Q: An arginine near the start of the target's chain stands out at this site. The target is a pyocin activator PrtN family protein from Halorhodospira, possibly just one domain, and the binder is a nanobody.

Target: MTSRSPTLLLLMAEHEYRTTLTVEEAGERYWGYTPAHARRLANEGTFPIPAFRAAESRKAPWLVLVSDLAEHLDTCRARAVKEREELRKVSA

Starting nanobody: QVQLQESGGGLVQPGGSLRLSCAASGSIFSRDWVGWYRQAPGKQREPVAISLSPDDTVYAEPVKGRFTISRDNAQNKVYLQMNSLKPEDTAVYYCWLNKIIINTSSWGQGTQVTVSS

Where does that arginine fit in?

A: It is the target's R4, which faces the nanobody's CDR2, while CDR3 lies against the target's T19. Numbering runs sequentially along each chain rather than by an antibody scheme. Every structure and every effect on binding here comes from computation, not experiment. Each round makes one mutation in the parent sequence, the best nanobody so far.

Q: Would you expect N103Y to loosen this binder's hold on the target?

A: Yes, it is predicted to loosen. N103 in CDR3 hydrogen-bonds to the target's T19, but with tyrosine no reliable binding arrangement emerges. The ring may be too bulky for this close polar contact.

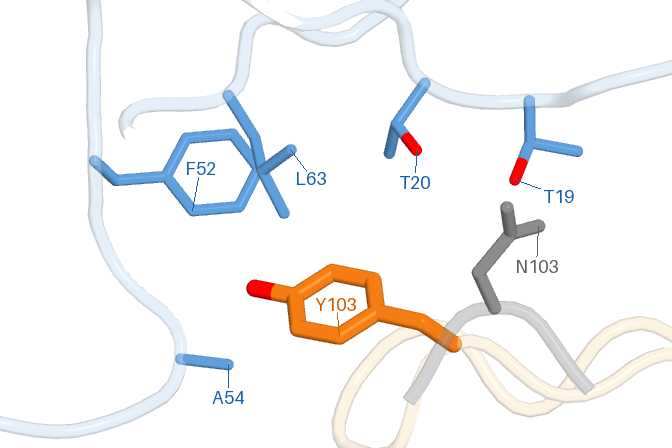
N103Y near the target's T19, T20 and F52, with the old side chain gray, the new one orange and target residues blue. Only one of the repeated predictions is pictured each time, with dashes for its possible hydrogen bonds; a bond that most other predictions lack is treated as absent in the text.

Q: After L52D, how well does this binder bind?

A: Less well than before, the prediction says. L52 in CDR2 rests against the target's R4 and L8, and the mutant's placement is uncertain. An acid near arginine sounds attractive, but losing the nonpolar surface probably costs more.

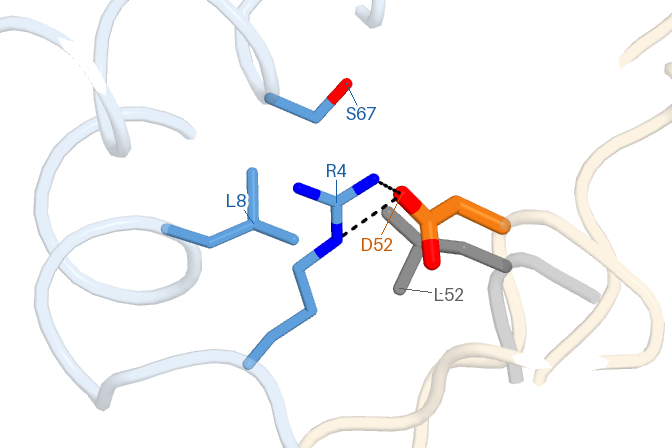
L52D with the target's R4, L8 and S67.

Q: True or false: W96Y would boost the binder's affinity for the target.

A: False; predicted affinity goes down. W96, at the base of CDR3, covers the target's M12 and T19. Tyrosine gives no dependable model of the complex, perhaps because its smaller, more polar ring covers them poorly.

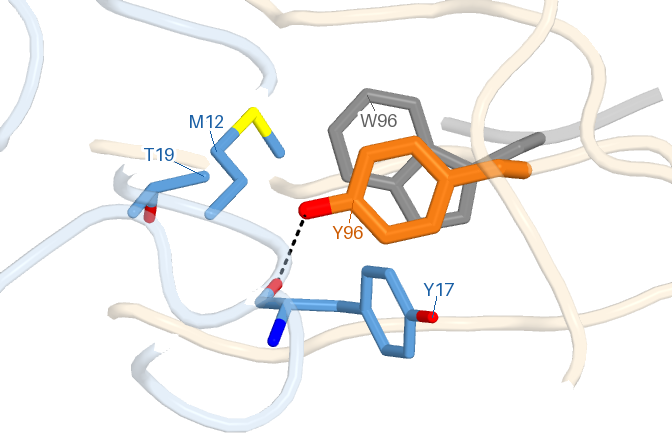
W96Y beside the target's M12, Y17 and T19.

Q: Would you expect V58F to weaken the hold?

A: Yes, the computed hold is far weaker. V58 in CDR2 sits against the target's R4 and L9. The phenylalanine version has no clear docking position, which suggests too little room for a ring.

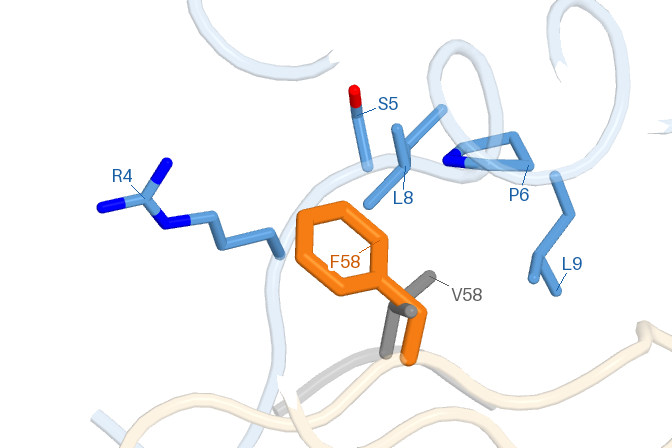
V58F among the target's R4, L8 and L9.

Q: How well does the nanobody bind after W33I?

A: Far less well, by prediction. W33 in CDR1 spreads across the target's L8, M12, T19, V66 and S67. Isoleucine leaves the complex poorly defined; though hydrophobic, it presumably cannot span that patch.

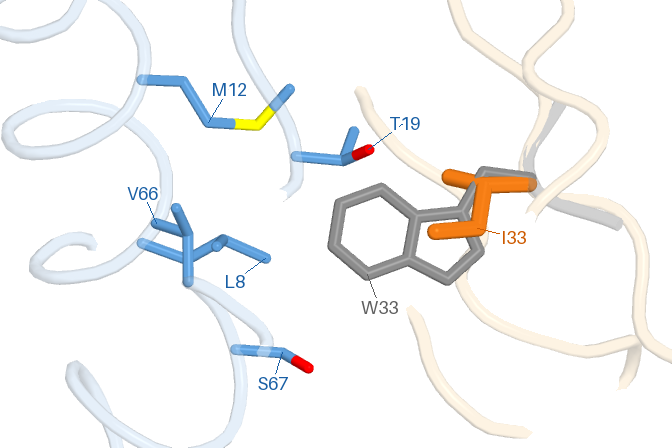
W33I facing the target's L8, M12, T19, V66 and S67.

Q: True or false: Y59F would raise affinity.

A: False; modelled affinity stays about level. Y59 in CDR2 only grazes the target's S3 and L9, and phenylalanine settles against S3. The hydroxyl seems to contribute little. The parent sequence is still the starting nanobody.

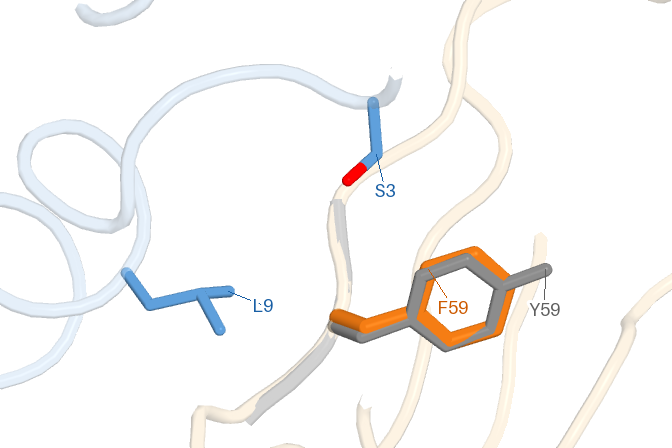
Y59F near the target's S3 and L9.

Q: Would you expect I100V to loosen the hold?

A: No, it is predicted to tighten it. I100 in CDR3 leans on the target's T19 and L65. Valine gives up that packing, but its backbone hydrogen-bonds to T19, and the binder's N103 gains a bond to the T19 backbone. A smaller side chain may let the loop seat better. I100V joins the parent sequence.

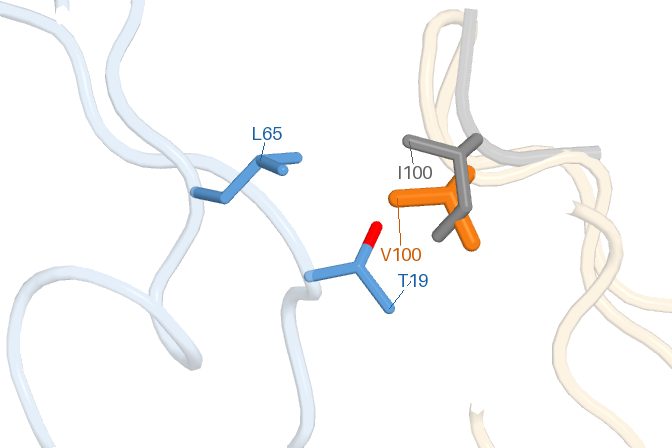
I100V with the target's T19 and L65.

Q: After V58I, how well does it bind?

A: Less well, according to the model. Isoleucine keeps valine's contacts with the target's R4 and L9 and adds L8, but its neighbours pay. The binder's L52 loses R4, T57 loses its backbone hydrogen bond to R4, and Y59 loses S3. As with phenylalanine, extra bulk seems the problem, here perhaps nudging the target's chain away.

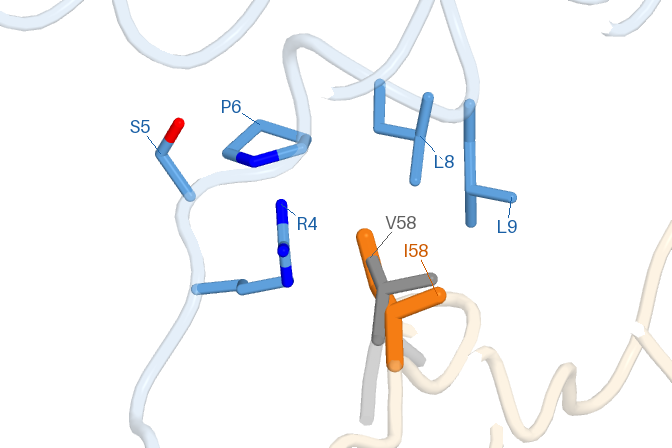
V58I alongside the target's R4, L8 and L9.

Q: True or false: T57I would boost affinity.

A: False; computed affinity falls. With either residue, this CDR2 position makes a main-chain hydrogen bond to the backbone of the target's R4, so the contacts don't explain the drop.

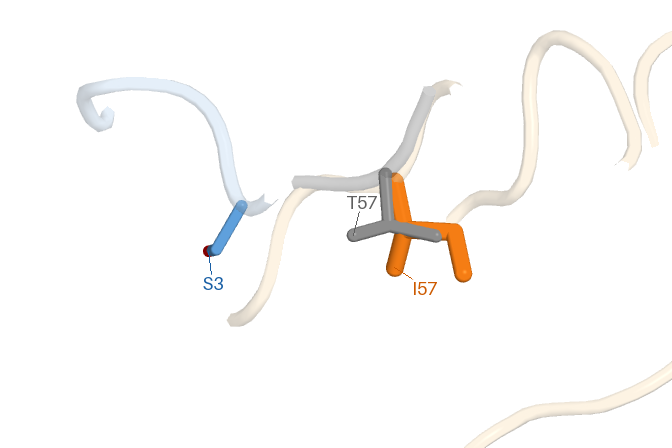
T57I near the target's S3.

Q: Would you expect N103D to loosen the binder's grip?

A: No, the predicted grip tightens. Aspartate keeps asparagine's hydrogen bonds to the target's T19, including the one to its backbone, and now nestles against R18 and T19. Unlike tyrosine it is about asparagine's size, and its negative charge may suit the nearby arginine, though no salt bridge appears. The parent sequence now carries I100V and N103D.

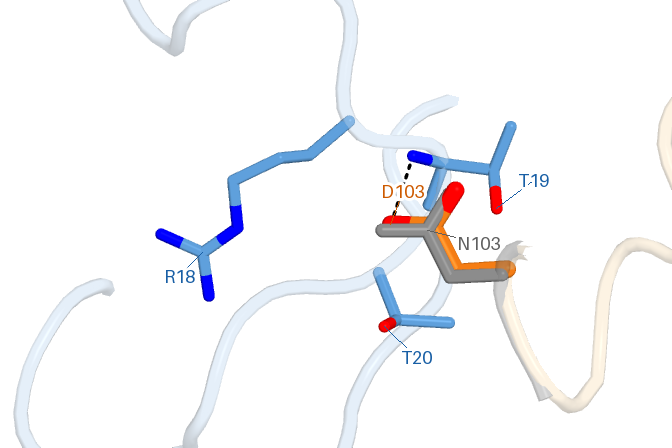
N103D beside the target's R18, T19 and T20.

Q: How well does it bind after W33F?

A: Much less well, the modelling says. Tryptophan's broad contact, from the target's L8 and M12 across to V66 and S67, gives way to a complex that cannot be placed with confidence. Since isoleucine also fares badly, the full double ring seems to matter, beyond being hydrophobic or aromatic.

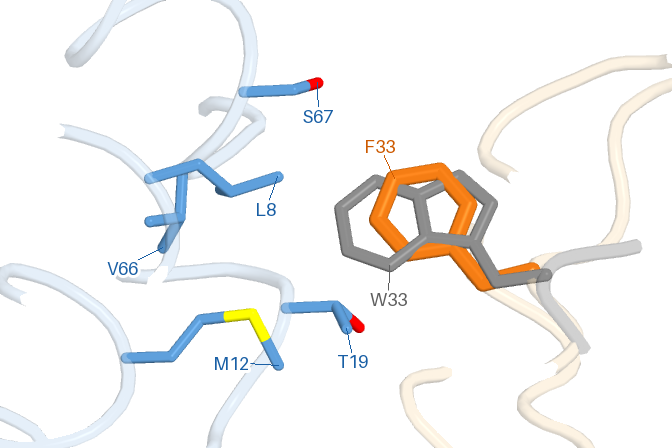
W33F opposite the target's L8, M12, T19, V66 and S67.

Q: True or false: I102W would increase affinity.

A: False; predicted affinity is about the same. I102 in CDR3 has no lasting contact with the target. Tryptophan reaches the target's A54, but that extra touch apparently adds little, and it is not kept.

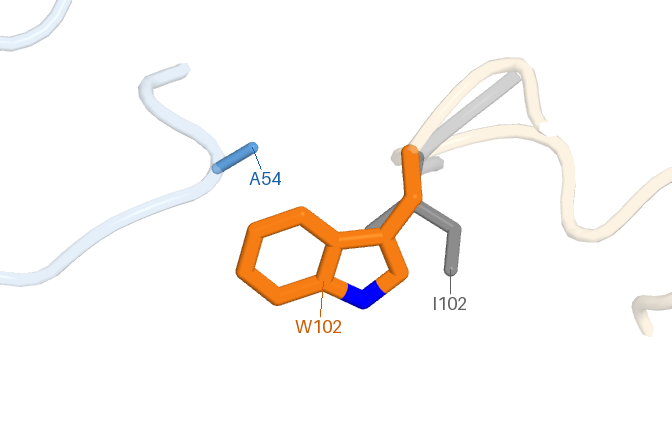
I102W near the target's A54.

Q: Would you expect D56A to loosen the hold?

A: Yes, the modelled hold loosens greatly. D56 in CDR2 lies against the target's R4 and forms a salt bridge with it. Alanine has no charge and merely brushes the target's M1, T2 and R4. That charge pair probably anchors the start of the target's chain.

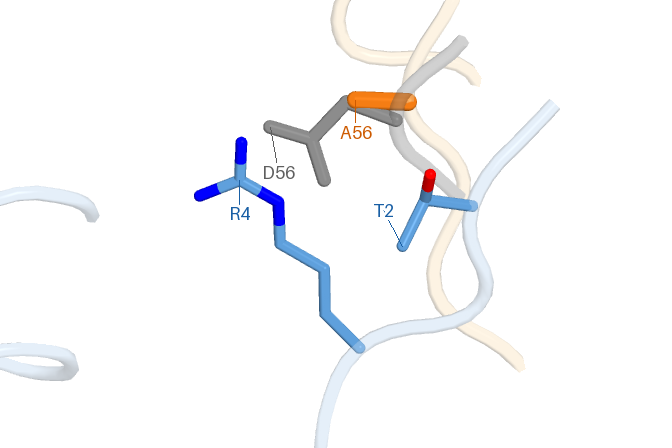
D56A with the target's T2 and R4.

Q: After V100P, how well does this binder bind?

A: Better than before, by prediction. Proline keeps valine's backbone hydrogen bond to the target's T19, although the binder's N98 loses its hydrogen bond and packing there. The contacts alone don't explain the gain; proline, compact like valine, may also stiffen CDR3 in a useful shape. It replaces valine in the parent sequence.

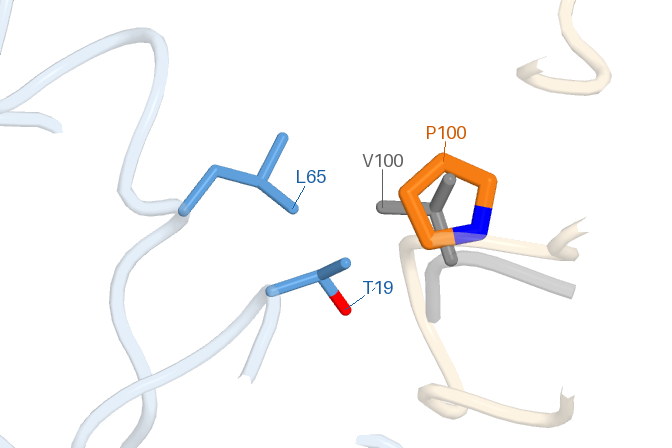
V100P next to the target's T19 and L65.

Q: True or false: I50V would boost affinity.

A: False; computed affinity drops sharply. I50 in CDR2 presses on the target's M12, whereas valine touches L9 instead. The binder's W33 loses M12 too, and L52 loses R4. New contacts, from the binder's Y37 and R45 to the target's Y17 and from W96 to M12, do not compensate. Removing one carbon seems to shift the whole fit.

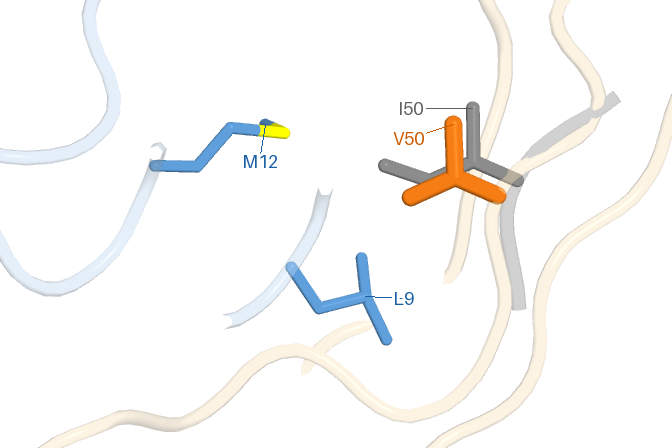
I50V by the target's L9 and M12.

Q: Would you expect I102L to weaken the hold?

A: No, the predicted hold is about unchanged. Isoleucine and leucine both only skim the target's A54. Together with the tryptophan result, this suggests a tolerant position at the edge of the interface. The mutation is not kept.

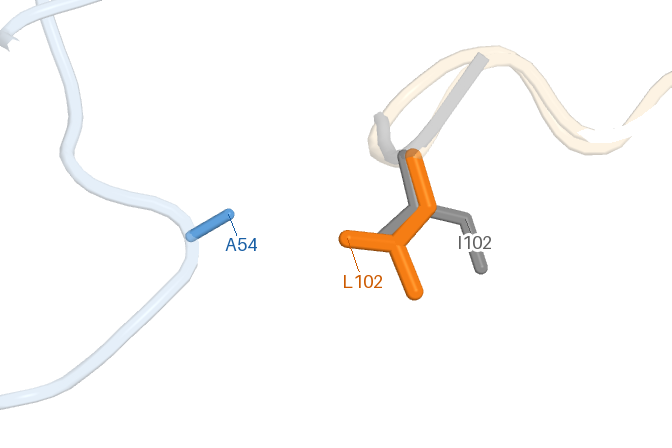
I102L close to the target's A54.

Q: Which design comes out best overall?

A: The one carrying I100P, reached through valine, and N103D. It is predicted to bind far better than the starting nanobody, with a confidently modelled interface.

Final nanobody: QVQLQESGGGLVQPGGSLRLSCAASGSIFSRDWVGWYRQAPGKQREPVAISLSPDDTVYAEPVKGRFTISRDNAQNKVYLQMNSLKPEDTAVYYCWLNKPIIDTSSWGQGTQVTVSS

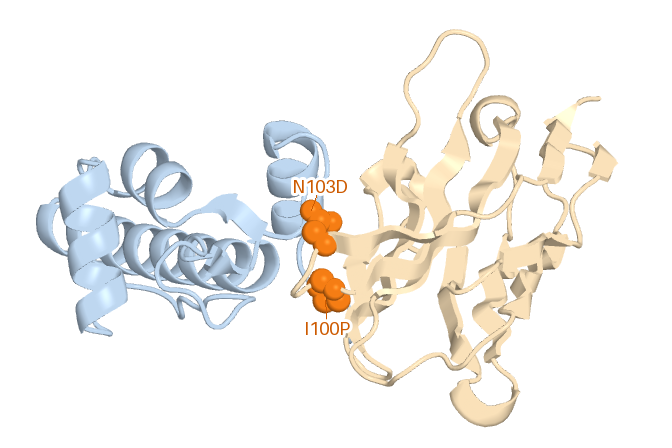
The whole final complex, with the target pale blue, the binder pale orange and the side chains that differ from the start as orange spheres.

Q: What does this target want from a binder?

A: The predictions favor a closely fitted nonpolar centre with polar anchors on either side. Over the target's L8, L9, M12 and V66, they favor the binder's tryptophan at 33, isoleucine at 50, leucine at 52 and valine at 58, with tryptophan also preferred at 96.

At the target's R4, they favor aspartate at 56 for the salt bridge and threonine at 57, whose backbone pairs with the arginine's. At the target's R18 and T19, they favor a compact residue at 100, proline best of those tried, and a small hydrogen-bonding acid at 103. The binder's positions 59 and 102 seem to offer little.

They argue against shrinking 33, 50 or 96, enlarging 58, putting a charge at 52, removing the charge at 56, or placing a bulky ring at 103. Even an added contact can come with weaker predicted binding when the anchors around it are disturbed.